Q: The target is a DUF6415 family natural product biosynthesis protein from Streptomyces antibioticus.

Target sequence: MVRAAASWVLAQQALPRHQTVKLLDGDFRAHLAFLMPQIERLVAEAPAGGVRARLALAGVEEARRRLAVAEQPGLRGEVERVQWLARSVMVLRDHHDALTGGAPLIDGQAAG

Starting nanobody, numbered sequentially along the chain: EVQLVESGGGLVQAGGSLRLSCVASGITFSLSAMAWYRQPPGNERDWVATIVGDDTDYADSVKGRFTVSRDNAKNTLYLQMNSLEPEDTATYYCWDYFNRIWGQGTLVTVSS

In silico complex, binder last:
Amino acid sequence: MVRAAASWVLAQQALPRHQTVKLLDGDFRAHLAFLMPQIERLVAEAPAGGVRARLALAGVEEARRRLAVAEQPGLRGEVERVQWLARSVMVLRDHHDALTGGAPLIDGQAAG
Amino acid sequence: EVQLVESGGGLVQAGGSLRLSCVASGITFSLSAMAWYRQPPGNERDWVATIVGDDTDYADSVKGRFTVSRDNAKNTLYLQMNSLEPEDTATYYCWDYFNRIWGQGTLVTVSS
Repeated sequence: MVRAAASWVLAQQALPRHQTVKLLDGDFRAHLAFLMPQIERLVAEAPAGGVRARLALAGVEEARRRLAVAEQPGLRGEVERVQWLARSVMVLRDHHDALTGGAPLIDGQAAG
Repeated sequence: EVQLVESGGGLVQAGGSLRLSCVASGITFSLSAMAWYRQPPGNERDWVATIVGDDTDYADSVKGRFTVSRDNAKNTLYLQMNSLEPEDTATYYCWDYFNRIWGQGTLVTVSS
């Protein structure tokens, strides 16, 4: 599960092994590539724009920026880069869930 | 690690003004998609304002009185609060939509 893998890499206090980081990098990149056009399509088809749509598209653009960051020469730098991708996976999953009738993202009284 | 630290809270008389700051610290940080929330004593966190790119949105209870802004050169988000009322008494928190991070909060007390 990509969301569980994202949560796991963000919770690590010690650096994961290089091979684990490479596998997670590949999984997160593939998942973002799947989610980004779906979110863009859902926003374009929604009857009202508003801040939810703007946040969703801003989240896609941030994920695009993070995907463009070059590989780092050391393990710590690679873990940090993959952790930013992990954050975008969780953010875009939340947007996708909200756009398909899931929990609200902006009215944080219930969700935080 | 990235942290958000709010400041500028304090005691102010009704009708007064106060400006809150939220300073981001850590690795390169974008303030493109941020919010202010508040938690009145004994109550849940309520949404106050959102800024995403150049777009802003406000809770009805603060429209016309509060203004959110940011200074990316200083990694700082601001909340200008005018015409304060006792009902604005709360701990104010900033929230980063892209990284899912809360600040620690700053207390605002509005006395009559």

A: All structures and binding changes here are computed predictions, not measurements.

Q: The first candidate is D55E in the binder's CDR2, where D55 lies against target R54 and forms a salt bridge. What is your verdict?

A: Favourable; predicted binding goes up, and this becomes the parent sequence. E55 keeps both interactions, and binder D57 gains its own salt bridge to R54. The longer side chain may let both acids reach the arginine.

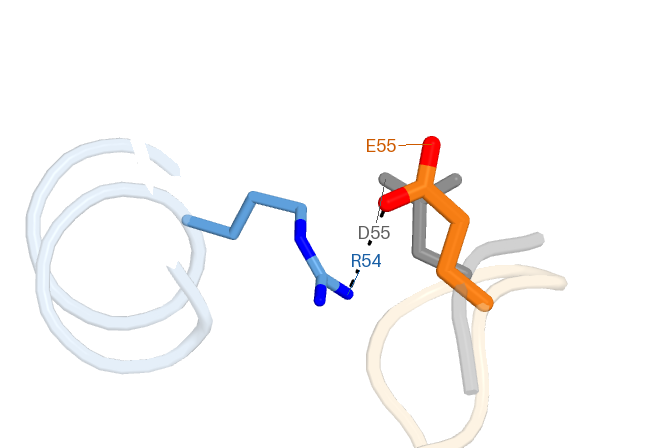
D55E beside target R54, with the old side chain gray, the new one orange and the target's residues blue. Dashes in these pictures mark polar contacts in a single prediction; the text follows the consensus of the predictions, so the two can differ.

Q: Binder I27, in CDR1, only grazes target W84. Which way does affinity move with I27D?

A: Predicted affinity stays about level, so the mutation is left behind. D27 also grazes W84, while binder V2 and N99 lose their packing there, suggesting those contacts contribute little.

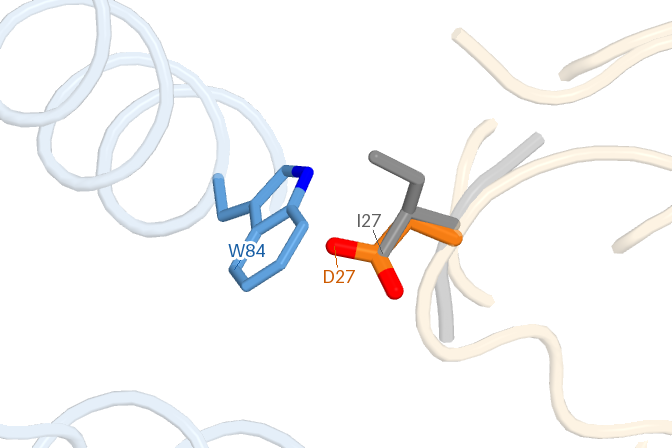
I27D near target W84.

Q: Binder T50, in CDR2, rests on target V51. What is the expected outcome of T50I?

A: Likely severely impaired relative to the parent sequence. I50 touches target V51 and I106, but binder Y37 loses its hydrogen bond to the target's G108 backbone, and binder D57 loses its salt bridge. The extra bulk may disturb the surrounding fit.

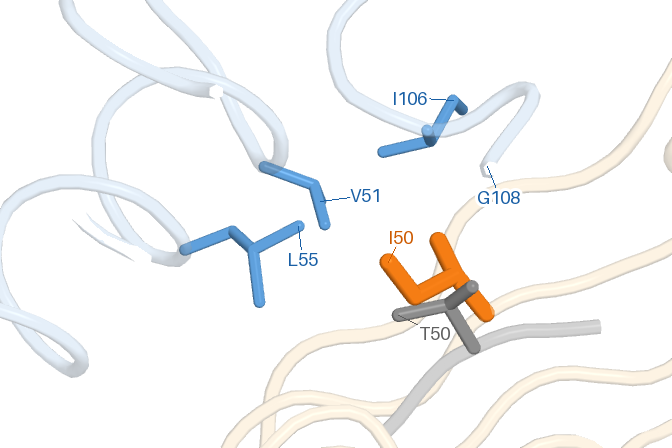
T50I among target V51, L55, I106 and G108.

Q: Binder W95, in CDR3, sits against target A111. Should I worry that W95Y might wreck binding?

A: No, it is predicted to enhance binding, and it joins the parent sequence. The binder shifts, bringing its Y95, Y37 and W102 onto target I106 and its Y97 onto target L105, though Y37 gives up its bond to G108. The smaller ring probably lets this hydrophobic target loop settle closer.

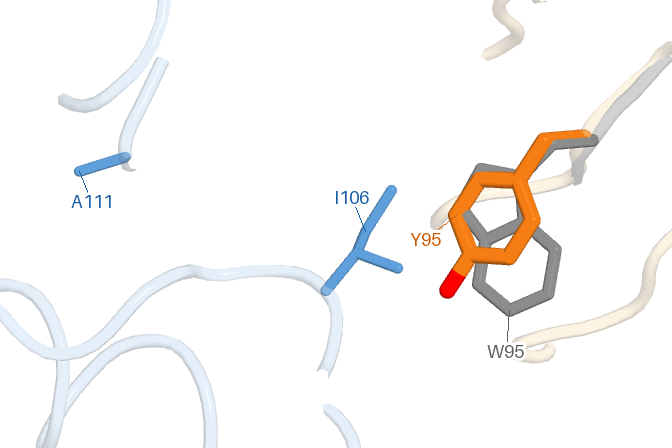
W95Y with target I106 and A111.

Q: E55D restores aspartate where the binder touches and pairs with target R54. True or false: it binds less tightly than the parent sequence.

A: False; predicted binding is roughly equal, and E55 stays. D55 makes the same contacts, so glutamate's earlier advantage seems to depend on its surroundings.

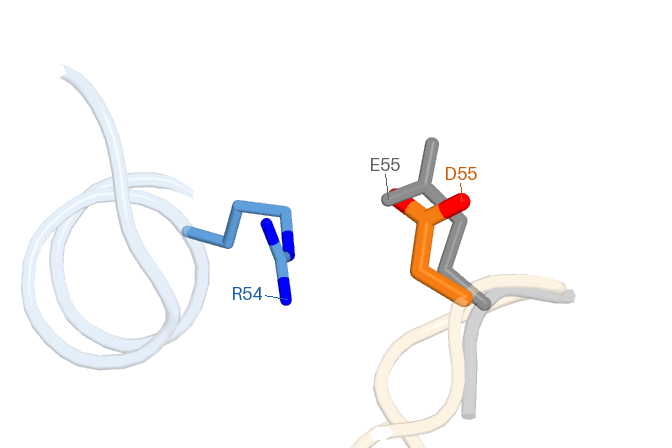
E55D beside target R54.

Q: Binder A33 brushes target L55. In CDR3, F98 covers target A58, G59 and E62, its backbone hydrogen-bonding to R66; N99 bonds to target R66 and touches W84 and R87; R100 lies on target M90 and V91 and pairs with D94. How do you judge A33G, F98L, N99Q and R100S together?

A: Very unfavourable; predicted binding drops sharply. No reliable bound arrangement emerges. Altering so much of CDR3 may be responsible, but no single mutation can be blamed.

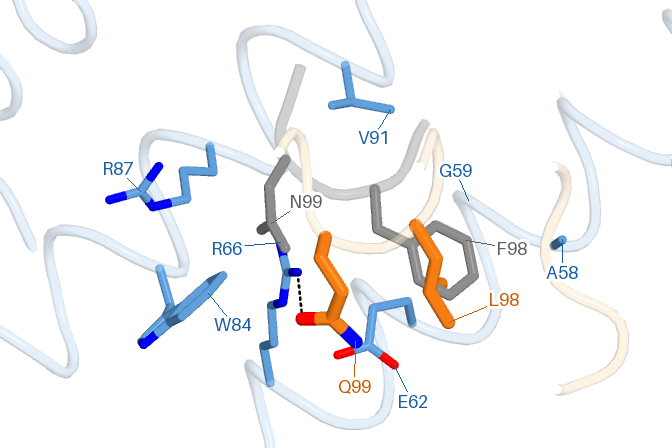
F98L and N99Q with target A58, E62, R66, W84 and R87.

Q: Where does affinity go with T50Y, E55Q, F98I and R100H? The original residues meet target V51, R54, the A58 patch and D94, respectively.

A: Steeply downward in the prediction, with no dependable placement of the binder. Replacing two salt-bridging residues while reshaping two packing sites may be too much, though their effects can't be separated.

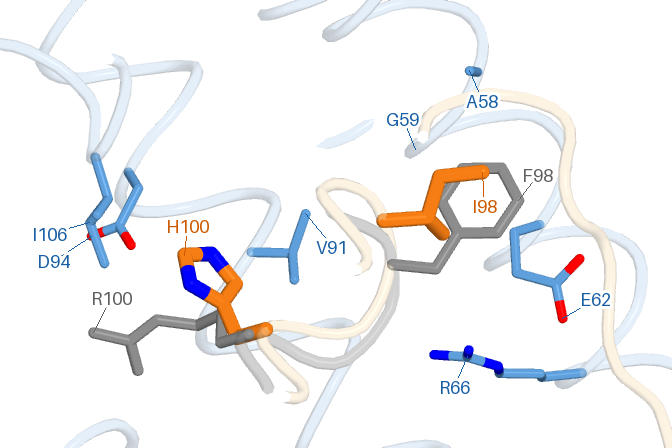
F98I and R100H with target A58, E62, R66, V91 and D94.

Q: What should I expect from A33I alone, given that this CDR1 alanine scarcely reaches target L55?

A: Binding is expected to be far weaker than the parent sequence's. The binder's position becomes uncertain; perhaps there is too little room here for a larger, branched side chain.

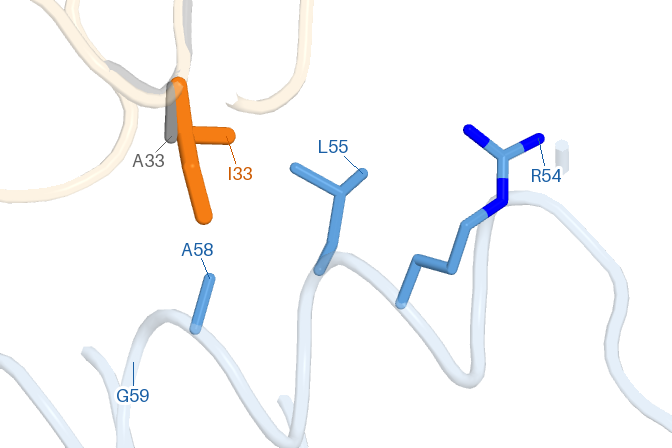
A33I laid onto the parent sequence's pose, near target R54, L55, A58 and G59.

Q: E55T replaces a binder acid that pairs with target R54. Is that cause for concern?

A: No, the prediction leaves binding about where it is, and the parent sequence stands. T55 still touches R54 without the salt bridge, which seems dispensable, perhaps because binder D57 supplies another.

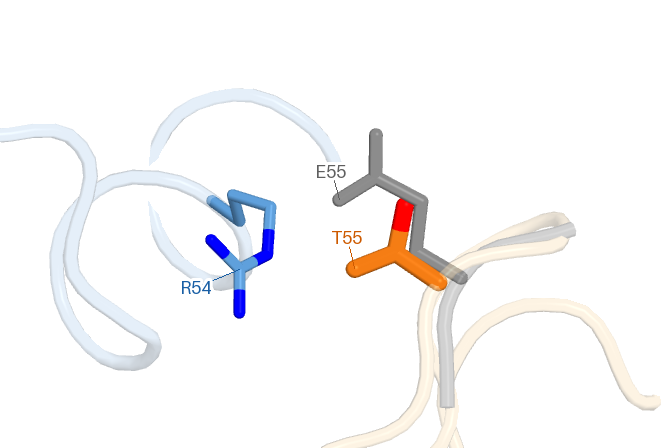
E55T beside target R54.

Q: Binder V52, in CDR2, nestles against target R54 and L55. True or false: V52D loosens binding.

A: True, predicted binding is far weaker, and no trustworthy complex emerges. Burying a charge against leucine probably costs more than the nearby arginine can repay.

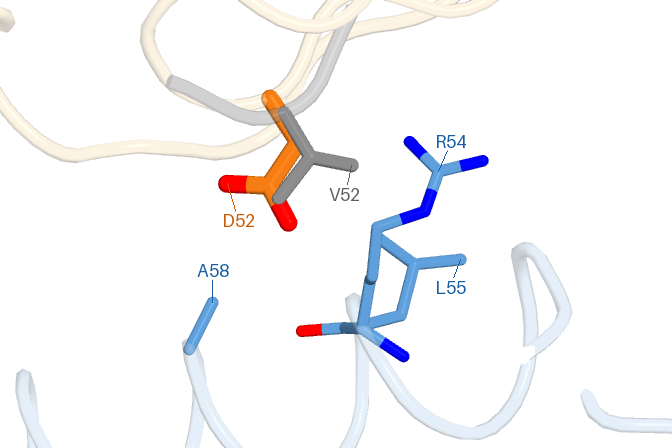
V52D laid onto the parent sequence's pose, with target R54, L55 and A58.

Q: Binder S32 has no stable contact, D57 touches target V51 and pairs with R54, Y95 meets target I106, and Y97 meets target L55 and L105. What is the verdict on S32A, D57Y, Y95W and Y97T?

A: Unfavourable; modelled binding goes down. The binder shifts: A32 and W95 make no stable contact, Y57 keeps only V51, and T97 only L55. Binder E55 also loses its packing on R54, and W102 on I106. Losing hold of the target loop is a plausible cause, consistent with the earlier W95Y result.

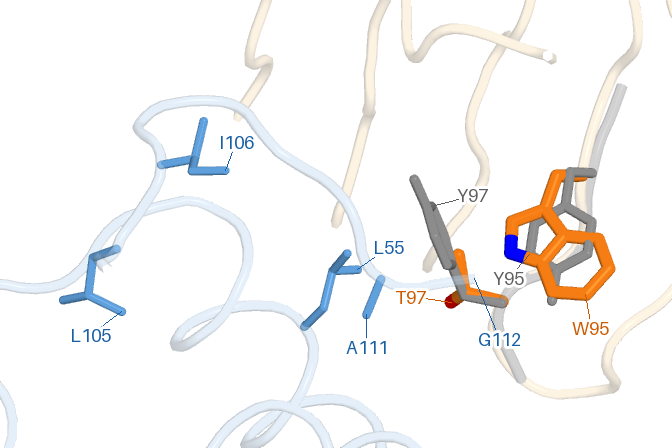
Y97T and Y95W with target L55, L105, I106 and A111.

Q: Which direction does affinity take with T50G, Y95M, F98L and N99Q? These binder positions touch target V51, I106, the A58 patch and R66, respectively.

A: Far downward, by prediction. The complex is too uncertain to read contacts from, though weakening several anchors at once could explain it.

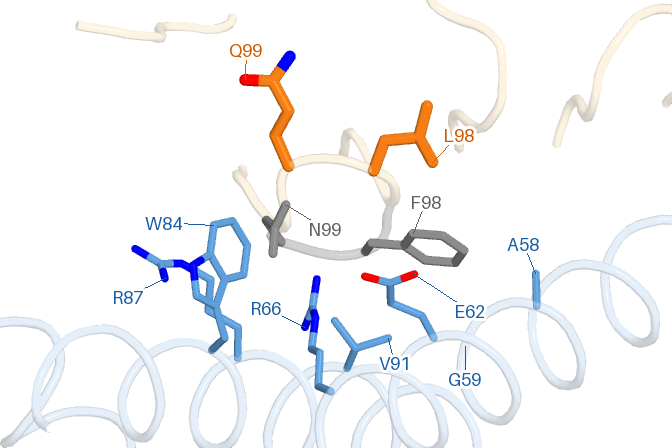
F98L and N99Q near target A58, G59, E62, R66 and R87.

Q: Binder F29 lies on target E62, R65 and W84, E55 pairs with target R54, Y97 meets target L55 and L105, and F98 covers the A58 patch. What is expected of F29V, E55S, Y97G and F98W?

A: Likely greatly impaired, with no convincing docked arrangement. Removing one CDR3 ring and enlarging its neighbour may spoil the fit, but this candidate isolates neither change.

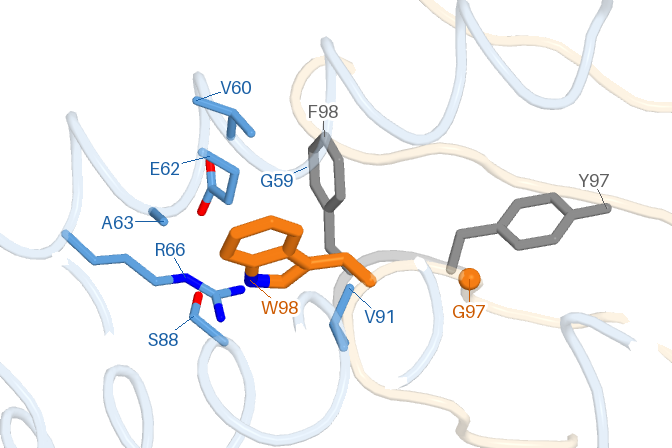
F98W and Y97G laid onto the parent sequence's pose, with target G59, E62, R66 and V91.

Q: D57F puts a ring where the binder touches target V51 and forms a salt bridge with R54. Should that worry me?

A: No, predicted binding hardly changes, and the mutation isn't carried forward. F57 keeps V51 and loses the bridge, so nonpolar contact may make up for the missing charge.

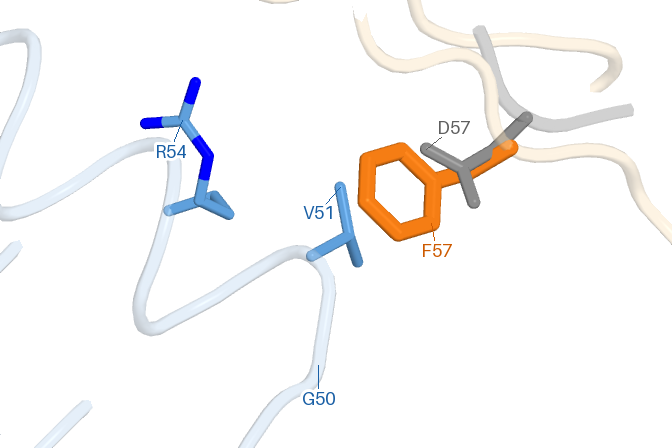
D57F with target G50, V51 and R54.

Q: Binder R100 lies along target M90 and V91 and pairs with D94. True or false: R100D binds less tightly.

A: True, according to the prediction. D100 only skims target V91 and I106, binder Y97 loses target L105, and binder F98 loses its backbone bond to R66. A short acid probably can't replace arginine's packing and may be repelled by D94.

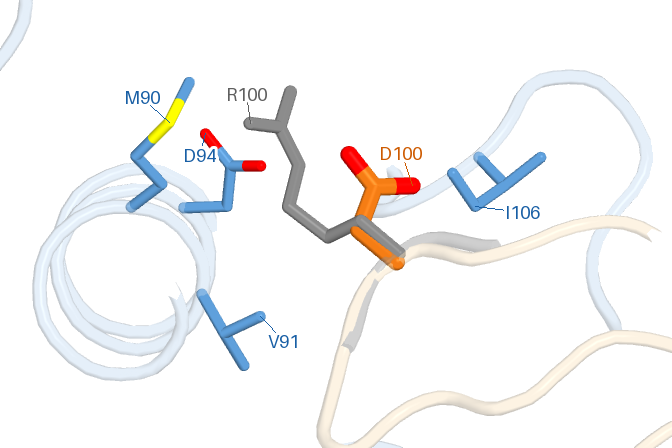
R100D with target M90, V91, D94 and I106.

Q: Binder F29, in CDR1, contacts target E62, R65 and W84. How would you rate F29W?

A: Neutral; predicted binding is flat, and F29 stays. W29 has no consistent target contact, which suggests this position carries little of the interface.

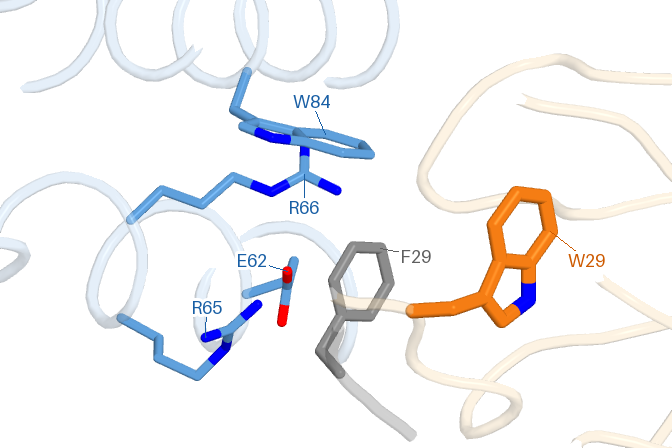
F29W with target E62, R65, R66 and W84.

Q: T50A shortens the binder threonine that rests on target V51. Which way does affinity move?

A: Downward, in the prediction. A50 hardly reaches V51. Since isoleucine also fares badly, threonine's intermediate size, and possibly its hydroxyl, seems to suit this spot.

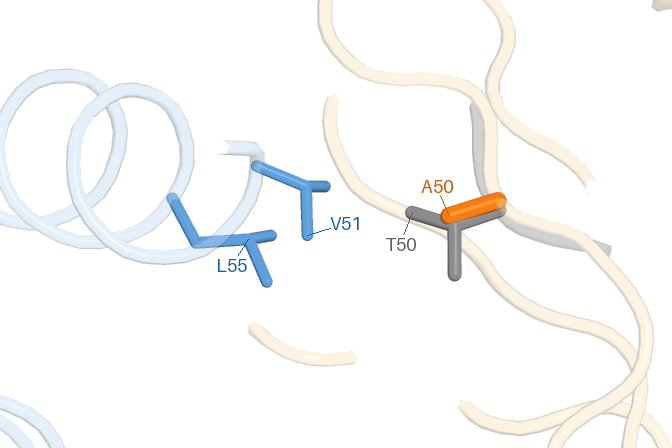
T50A with target V51 and L55.

Q: Binder F98 spans target A58, G59 and E62, with a backbone bond to R66. What is the expected outcome of F98I alone?

A: Likely much weaker than the parent sequence. I98 keeps A58 and E62 but loses G59 and the R66 bond, while binder N99 trades packing on target R87 for a backbone hydrogen bond. Isoleucine's branching next to the backbone may distort the loop.

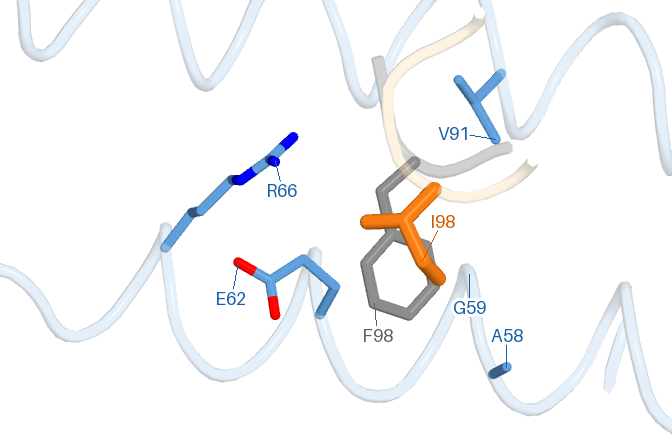
F98I with target A58, G59, E62 and R66.

Q: Binder M34 has no stable contact, E55 and D57 both pair with target R54, D57 also touches target V51, and F98 covers the A58 patch. Should I worry about M34L, E55D, D57W and F98L together?

A: No, binding is predicted to improve, and this candidate becomes the parent sequence. L34 still has no stable contact, D55 keeps the salt bridge without the packing, and W57 lies on V51 and R54 without a bridge. L98 loses G59 but holds A58, E62 and, unlike isoleucine, the R66 bond. Leucine may preserve the loop's shape while tryptophan offers a broad packing surface, but no one mutation can take the credit.

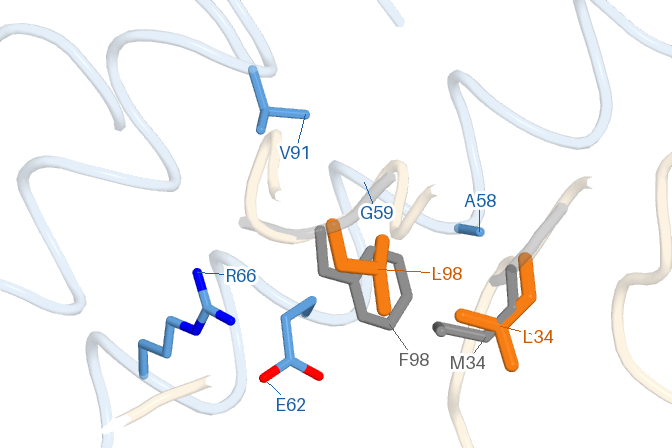
F98L and M34L with target A58, G59, E62 and R66.

Q: Which design comes out best overall?

A: That last candidate, predicted to bind far better than the starting nanobody. It carries M34L, D57W, W95Y and F98L, with position 55 back at aspartate.

Final sequence: EVQLVESGGGLVQAGGSLRLSCVASGITFSLSALAWYRQPPGNERDWVATIVGDDTWYADSVKGRFTVSRDNAKNTLYLQMNSLEPEDTATYYCYDYLNRIWGQGTLVTVSS

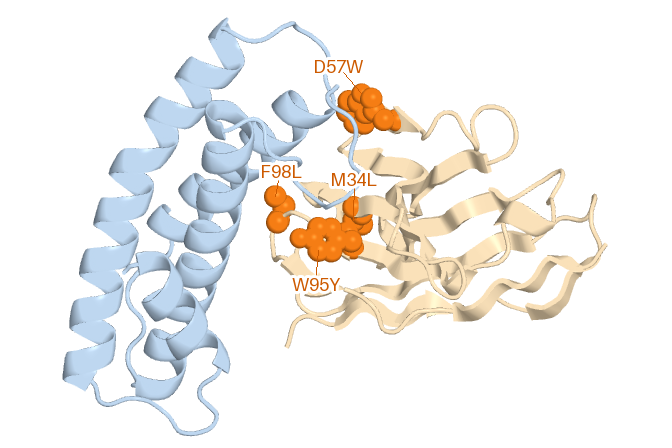
The whole final complex, with the target pale blue, the binder pale orange and side chains that differ from the start as orange spheres.

Q: So what does this target want from a binder?

A: The predictions favour a CDR3 that engages both the target's helices and its L105–I106 loop. That means tyrosine rather than tryptophan at binder 95 against target I106, and phenylalanine or leucine at 98 over target A58 and E62, with the backbone bond to R66 intact. Arginine at 100 supplies length for target M90 and V91 and charge for D94. Binder Y97 on target L55 and L105, and N99 on target R66, also look useful, though neither is changed alone.

In CDR2, they favour threonine at 50 and nonpolar valine at 52 against target V51, R54 and L55. Binder 55 and 57 are more forgiving: either can give up its salt bridge to R54 while the other stays acidic, and 57 accepts an aromatic ring. The changes they disfavour are extra bulk at binder 33, a larger or smaller residue at 50, isoleucine at 98, and an acid at 52 or 100.